A binder for this site on a putative PDDEXK endonuclease from Comamonadaceae has to cover exposed hydrophobic side chains while accommodating the charged residues and backbone polar groups among them. Burying the former releases water favorably, whereas burying the latter is costly unless they find new partners. A 79-residue helical minibinder was modified against this surface in successive rounds, each starting from the best design so far, the parent sequence. All structures and outcomes came from computational prediction, and real binding may differ.

Target sequence: MSAMQRNKGKAGERELAALLYRLTGHQVRRRVRQHEADDDLVGLPGWSVECKRYRSAAPADVVDWWAQTVSQACRTGSWPVLFYRLDRQPWRCVWPADLHTGQRPVSGNFSDTLTSDPLTWWRMCKGLGGIQ

Starting binder sequence: QSFRVELKKLVAAFSDAQATGKYEVYKEFLEKFKEFLKKQTKKIKSSKTSTKEAKEQNERLWQFYLSFQRIVDESLKQQ

Predicted complex (target, then binder):
């Protein structure tokens, strides 16, 4: 990964952290890397947060990012949520379609997701009561 | 007519309402979701095999409906 892309990703994480603080009141931050697997945004109870910031993406990229997000969430026993932003577009949020069941996804199948803006995700998450 | 399909429709409509400010258009989607929940509730009450888990999930969906209805109503008052 180029230095330019690393800097864009770090800036994206700071932008997302500020947004999530405004939405949720929780301070989301990057955990210091201890392993080869990239990481972890921590500080949002019950959620494993993944952040992607790129100029552009194909639909298949988002599918792959979701699979990565579920894999990380499974390792920590958390609910997966993916935030991504492409140039000149708002933040998008990808999250499990079956939150109401209380069953965390294990397969990373993109057909089992909802996509929305971050505010809609947070409002529905609180409305379902399952994950605060 | 699965719950997932109806939920995807509702989430997409609400996201679009937030982007456009046109919440009145999406009030009808919310009513359709309510009718879906009423039918599901009747099925659960009439089922000999409905579980405690199924009943609890249905109740959580009703709480979601009420929260969503509140958000739409508040947004319409601001227009």

Below, residues numbered 95 and above belong to the target, and all others to the binder.

## Round 1: positions 4, 14, 57 and 60

Arg4Tyr, Phe14Tyr, Gln57Asn and Arg60Leu together were predicted to weaken binding. In the parent sequence, Arg4 on helix 1 formed salt bridges with target Asp98 and Asp112, and Phe14 rested on Thr120 and Arg123. On helix 3, Gln57 and Arg60 hydrogen-bonded to the backbone of Thr101 and His100, respectively. The variant could not be placed reliably, and no single substitution could be blamed.

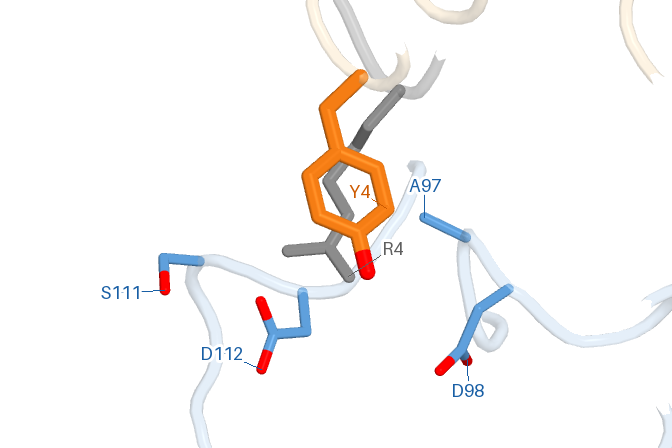
Arg4Tyr near Asp98 and Asp112, with the old side chain in gray, the new one in orange and target residues in blue. These views use one predicted model apiece and draw its polar contacts as dashes; a bond that most other predictions lack is treated as absent in the text.

## Round 2: position 71

Ile71Trp was disfavored by the calculation. Ile71, on helix 3, had packed against target Arg123. No dependable binding mode emerged with tryptophan, whose indole may have been too bulky there.

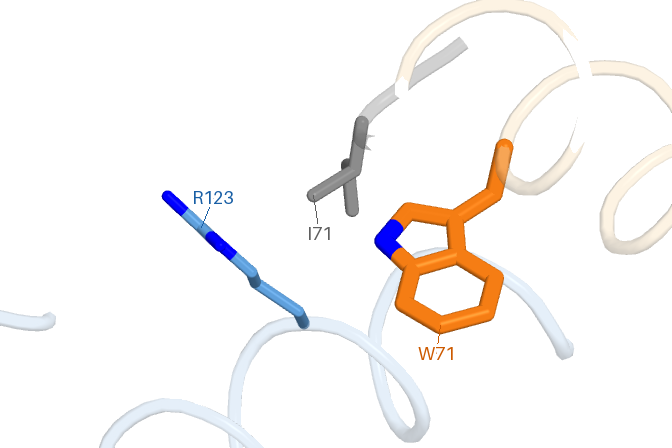
Ile71Trp near target Arg123, overlaid on the parent pose.

## Round 3: position 11

The Val11Phe variant was expected to be a weaker binder. Val11, on helix 1, had contacted target Leu114 and Met124. The variant's placement was uncertain, possibly because a phenyl ring held the helix away from this surface.

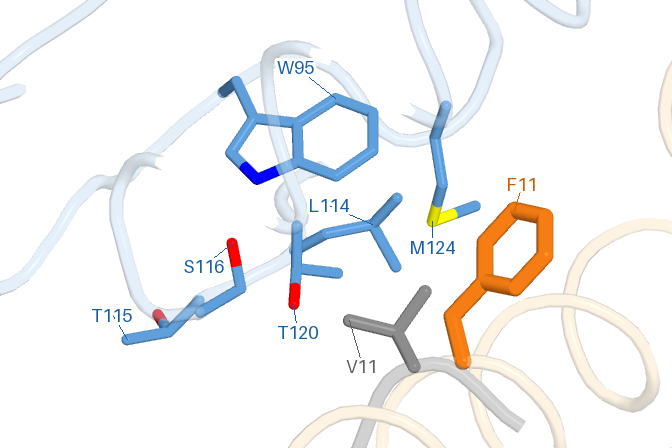
Val11Phe among target Trp95, Leu114 and Met124, overlaid on the parent pose.

## Round 4: position 14

Phe14His was predicted to strengthen binding and was carried forward. Phenylalanine had only packed against target Thr120 and Arg123, whereas histidine also hydrogen-bonded to both and reached Met124. The imidazole probably suited this spot by combining a flat ring with polar nitrogens.

The binder shifted, bringing Leu7 onto Trp95, Leu10 onto Met124 and Val11 onto Thr120. Val11 left Leu114 and Met124, and Lys8 lost its bond to the Ser111 backbone.

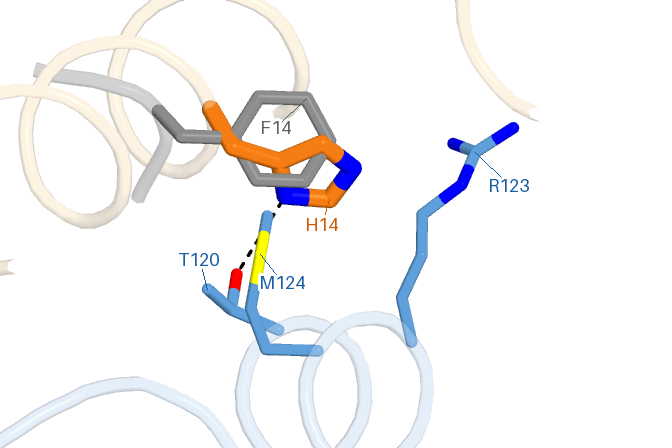
Phe14His beside target Thr120, Arg123 and Met124.

## Round 5: position 61

Leu61Val left predicted binding essentially unchanged and was not adopted. Leu61, on helix 3, had packed against target His100, which the shorter valine only grazed. Binder Ser15 also lost a hydrogen bond to Thr120, suggesting that neither contact was decisive.

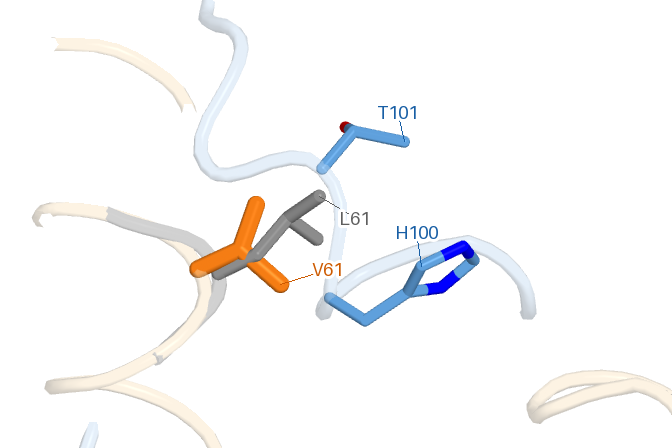
Leu61Val near target His100 and Thr101.

## Round 6: position 68

Phe68Arg was strongly disfavored by the calculation. Phe68, on helix 3, had lain against target Leu128, and no reliable complex was obtained with arginine. A charge was probably poorly tolerated in these nonpolar surroundings.

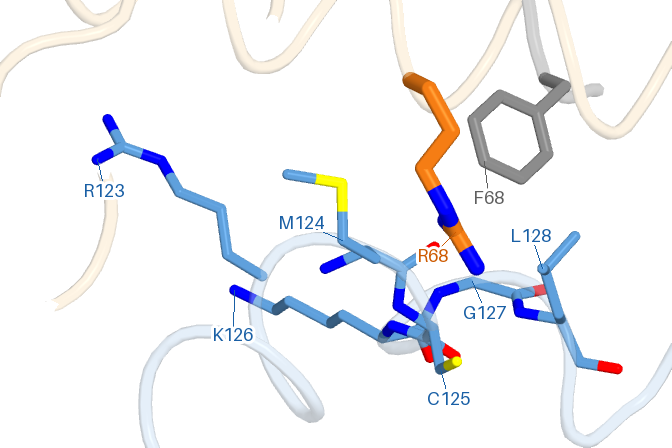
Phe68Arg near target Met124 and Leu128, overlaid on the parent pose.

## Round 7: positions 4, 8, 15 and 67

With Arg4Ile, Lys8Arg, Ser15Met and Ser67Val, the design was predicted to bind much more tightly, and it became the parent sequence. Ile4 gave up arginine's salt bridge to target Asp112, kept the contact with Ala97 and added packing on Asp98 and His100. Arg8 lay on Leu114 as lysine had, but also hydrogen-bonded to the backbone of Ser111 and Thr113, a role suited to guanidinium's multiple donors.

Met15 traded serine's hydrogen bonds to Asp117 and Thr120 for packing on Ser116 and Thr120. Val67 settled against Ile131, which serine had only brushed. Elsewhere, Val11 regained Leu114, and Gln18 left Leu119 and bonded to Thr120. Better packing and backbone recognition plausibly outweighed the lost polar contacts, although no substitution's share was isolated.

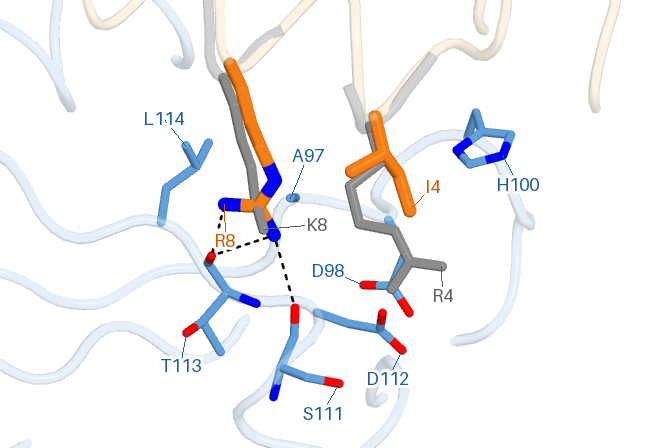
Arg4Ile and Lys8Arg near target Ala97, Asp98, His100, Ser111 and Thr113.

## Round 8: position 11

Val11Met was predicted to weaken binding greatly. Valine had packed against target Trp95, Leu114 and Thr120, while methionine exchanged Leu114 for Thr115 and Ser116. The binder moved, making new helix 3 contacts but pulling Ile4 off Asp98 and His100, and Arg8 off Leu114. Together with Val11Phe, this suggested room for only a compact side chain.

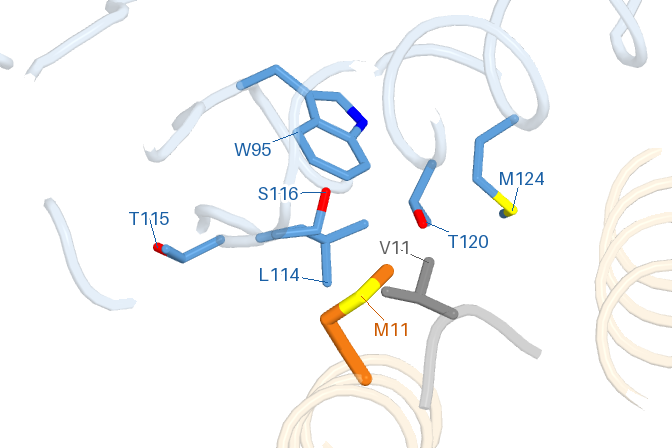
Val11Met among target Trp95, Leu114, Ser116 and Thr120.

## Round 9: position 7

The Leu7Ala variant was expected to be a much weaker binder. Leu7, on helix 1, had covered target Ala97 and Leu114, whereas alanine scarcely reached Leu114. The pose changed, with helix 3 leaning onto Met124 while Leu10 left it and Ile4 lost Asp98 and His100. Leucine's nonpolar bulk apparently helped to seat helix 1.

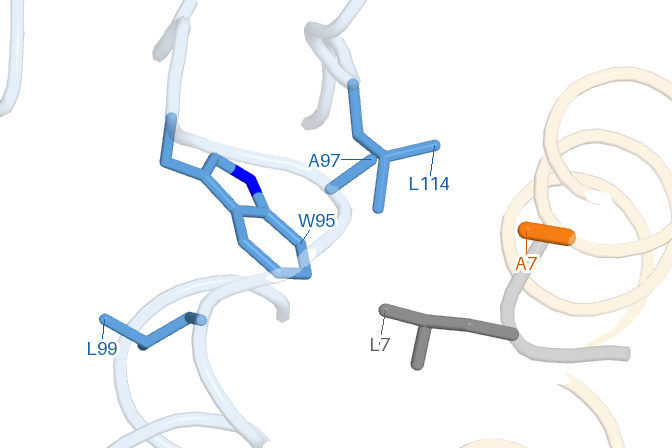
Leu7Ala near target Trp95, Ala97 and Leu114.

## Round 10: position 64

The calculation strongly disfavored Phe64Leu. Phe64, on helix 3, had spanned target Leu99, His100 and Leu128, of which leucine kept only Leu128 while adding Met124. In the altered pose, Gln57 gained contact with Thr101 and Arg60 with His100, but Ile4 and Leu10 lost packing as in round 9. The broad ring seemed necessary to fill this space.

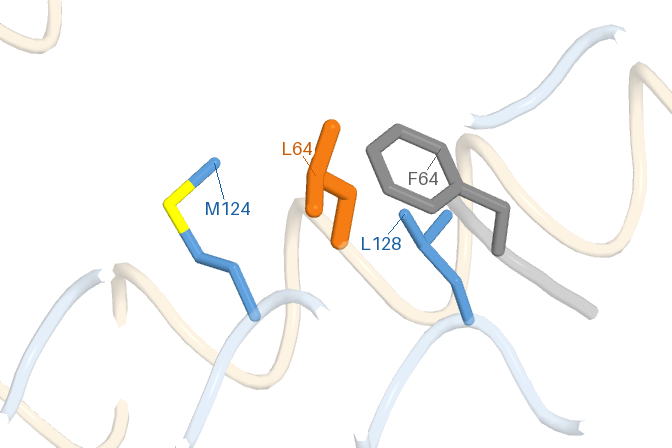
Phe64Leu beside target Met124 and Leu128, with the old binder overlaid on the new pose.

## Round 11: positions 7, 8, 14 and 71

Combining Leu7Arg, Arg8Lys, His14Phe and Ile71Val was predicted to weaken binding sharply. No trustworthy pose was found. The set put a charge where Leu7 had covered target Ala97 and Leu114, replaced the hydrogen-bonding Arg8 and His14, and shortened Ile71, which now lay on Leu128. Any of these could have contributed.

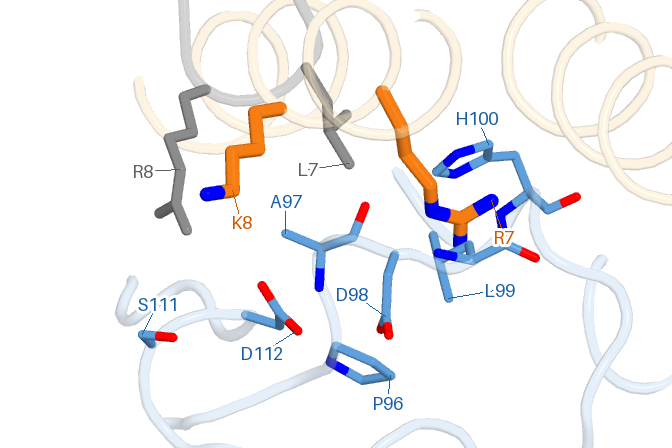
Leu7Arg and Arg8Lys near target Ala97, Leu99, Ser111 and Asp112, overlaid on the parent pose.

## Round 12: position 71

With Ile71Val alone, the design was predicted to bind far more weakly. Valine contacted target Arg123 instead of Leu128. Phe68 gained Met124, but packing was lost between His14 and Arg123, Tyr26 and Met124, and Val67 and Ile131. Since tryptophan had also been disfavored in an earlier parent sequence, the position appeared sensitive to size in both directions.

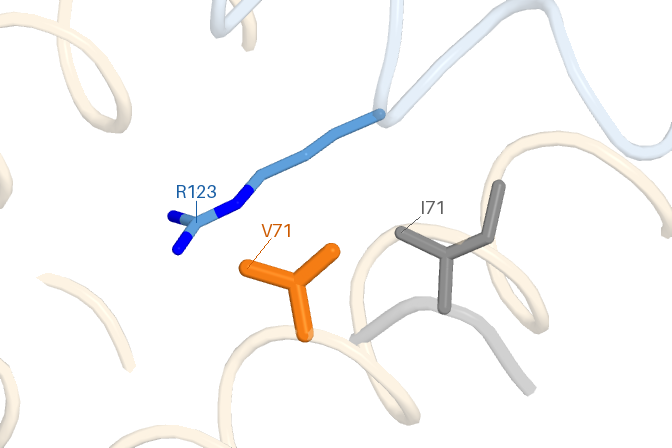
Ile71Val beside target Arg123, with the old binder overlaid on the new pose.

## Round 13: positions 7, 11, 14 and 26

Leu7Ser, Val11Met, His14Phe and Tyr26Arg yielded a design expected to be a far weaker binder. Its position on the target was unresolved. The substitutions altered the nonpolar contacts of Leu7 and Val11, removed the hydrogen-bonding ring of His14, and placed a charge where Tyr26, on helix 2, had met target Met124. Val11Met had been costly alone, but the contributions here were inseparable.

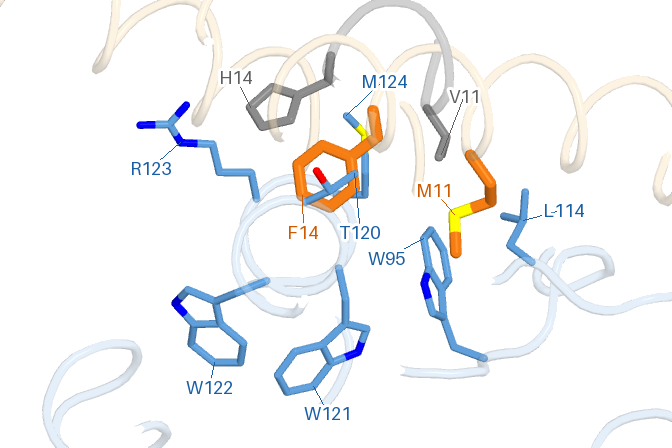
Val11Met and His14Phe near target Trp95, Thr120 and Arg123, overlaid on the parent pose.

## Round 14: position 68

Phe68Leu was disfavored by the calculation. In this parent sequence, Phe68 only skimmed target Leu99, Met124 and Leu128, whereas leucine packed on Met124. The binder shifted, and Arg8 and Met15 gained packing, while Ile4 left His100, Leu10 left Met124 and Val11 left Trp95. Direct contacts at position 68 did not explain the result; the ring may have supported the helix arrangement.

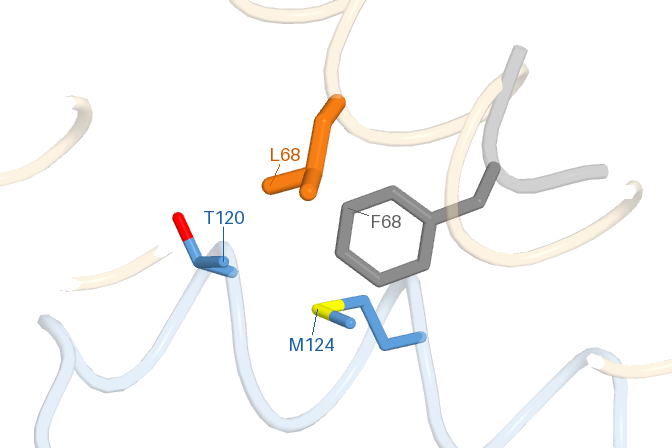
Phe68Leu near target Thr120 and Met124, with the old binder overlaid on the new pose.

## Round 15: positions 8, 10, 67 and 68

A large loss of binding was predicted for Arg8Leu, Leu10Val, Val67Ile and Phe68Arg together. The variant had no well-defined pose. Leucine could not reproduce Arg8's bonds to the target backbone, and the side chains that had touched Met124 and Ile131 were shortened and lengthened, respectively. Phe68Arg had already been strongly disfavored alone, so little could be concluded about the others.

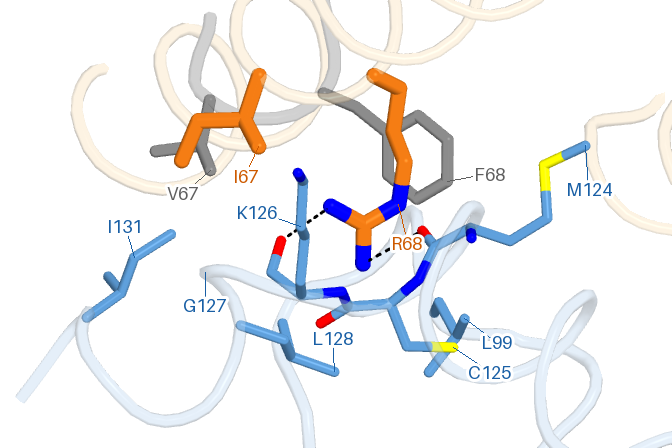
Phe68Arg and Val67Ile near target Leu99, Met124, Leu128 and Ile131.

## Round 16: positions 11 and 60

Val11Met with Arg60Phe was predicted to bind much more weakly. Val11 had sat against target Trp95, Leu114 and Thr120, whereas Arg60 had no persistent partner. The complex could not be modelled with confidence. Given round 8, methionine was a likely contributor, and the effect of Phe60 remained unknown.

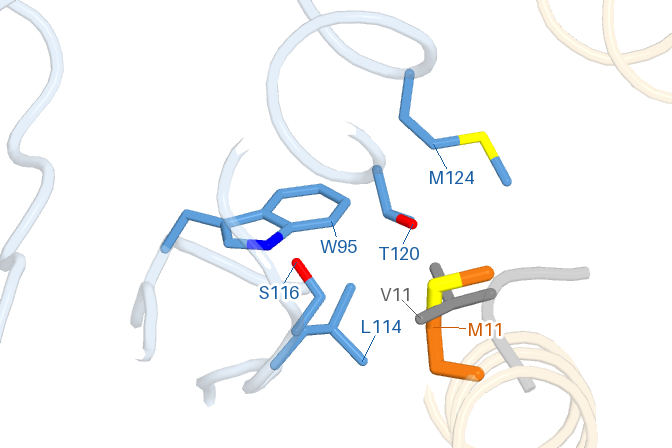
Val11Met near target Trp95, Leu114 and Thr120.

## Round 17: positions 67 and 75

Val67Tyr and Ser75Gln gave a design expected to be a stronger binder, and both were kept. Tyr67 preserved valine's contact with target Ile131, extended over Gly127 and Leu128, and hydrogen-bonded to the backbone of Met124 and Lys126. Ser75 had made no lasting contact, but the longer Gln75 packed on Arg123 and bonded to its backbone. Both helix 3 side chains probably helped to satisfy exposed backbone groups on this target helix, though neither was tested alone.

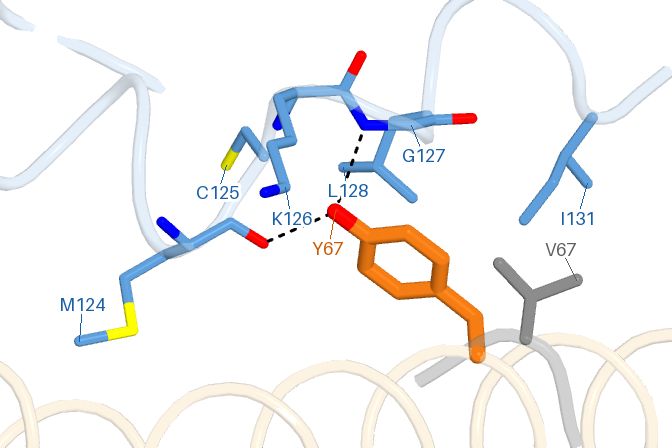
Val67Tyr beside target Met124, Lys126, Gly127, Leu128 and Ile131.

## Round 18: position 3

Phe3Pro was predicted to weaken binding substantially. Proline still touched target His100, as phenylalanine had, but Leu7 lost Trp95, Val11 lost Thr120 and Tyr26 lost Met124. Removing the large ring, or constraining the backbone at the start of helix 1, may have changed how the binder was seated.

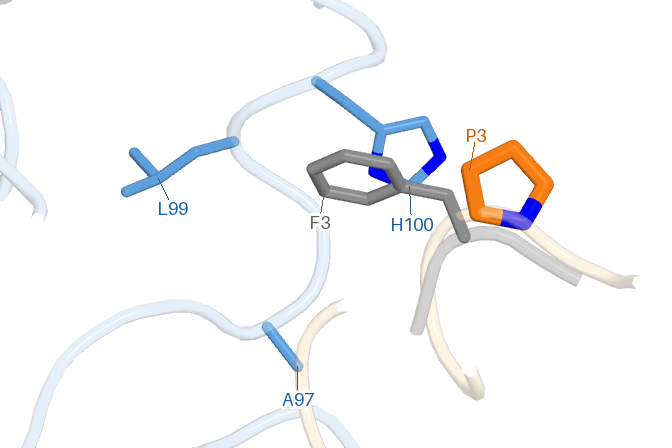
Phe3Pro near target Ala97, Leu99 and His100.

## The final design and what the target wants

The best design came from round 17 and differed from the start by Arg4Ile, Lys8Arg, Phe14His, Ser15Met, Ser67Tyr and Ser75Gln. It was predicted to bind far more tightly than the starting design, through a confidently modelled interface that also included a salt bridge from Glu74 to target Lys126.

Final binder sequence: QSFIVELRKLVAAHMDAQATGKYEVYKEFLEKFKEFLKKQTKKIKSSKTSTKEAKEQNERLWQFYLYFQRIVDEQLKQQ

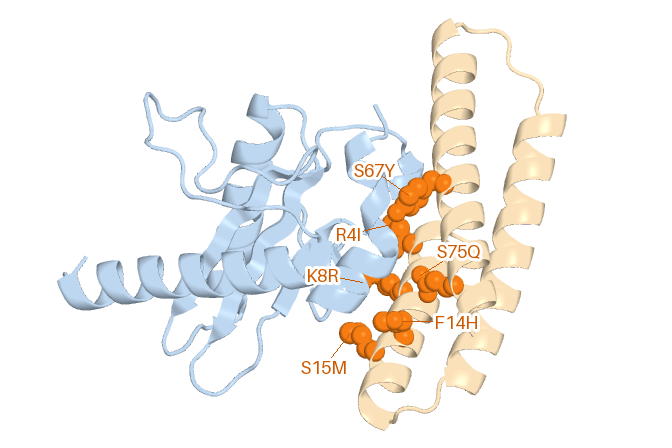
The final complex, with the target in pale blue, the binder in pale orange and side chains that differ from the start as orange spheres.

The predictions favored a closely fitted nonpolar center. On helix 1, this meant phenylalanine at position 3 against target His100, leucine at 7 over Trp95, Ala97 and Leu114, and a compact valine at 11. On helix 3, it meant aromatic rings at 64 and 68 near Leu128 and Leu99, and a medium-sized isoleucine at 71.

Around that center, the calculation favored histidine at 14, bonding to Thr120 and Arg123. With support only from combined substitutions, it also favored nonpolar packing at 4 and 15, and hydrogen bonds to the target backbone from Arg8, Tyr67 and Gln75. It disfavored enlarging position 11, shrinking 7 or 64, resizing 71, replacing the ring at 68 with leucine or arginine, and introducing proline at 3.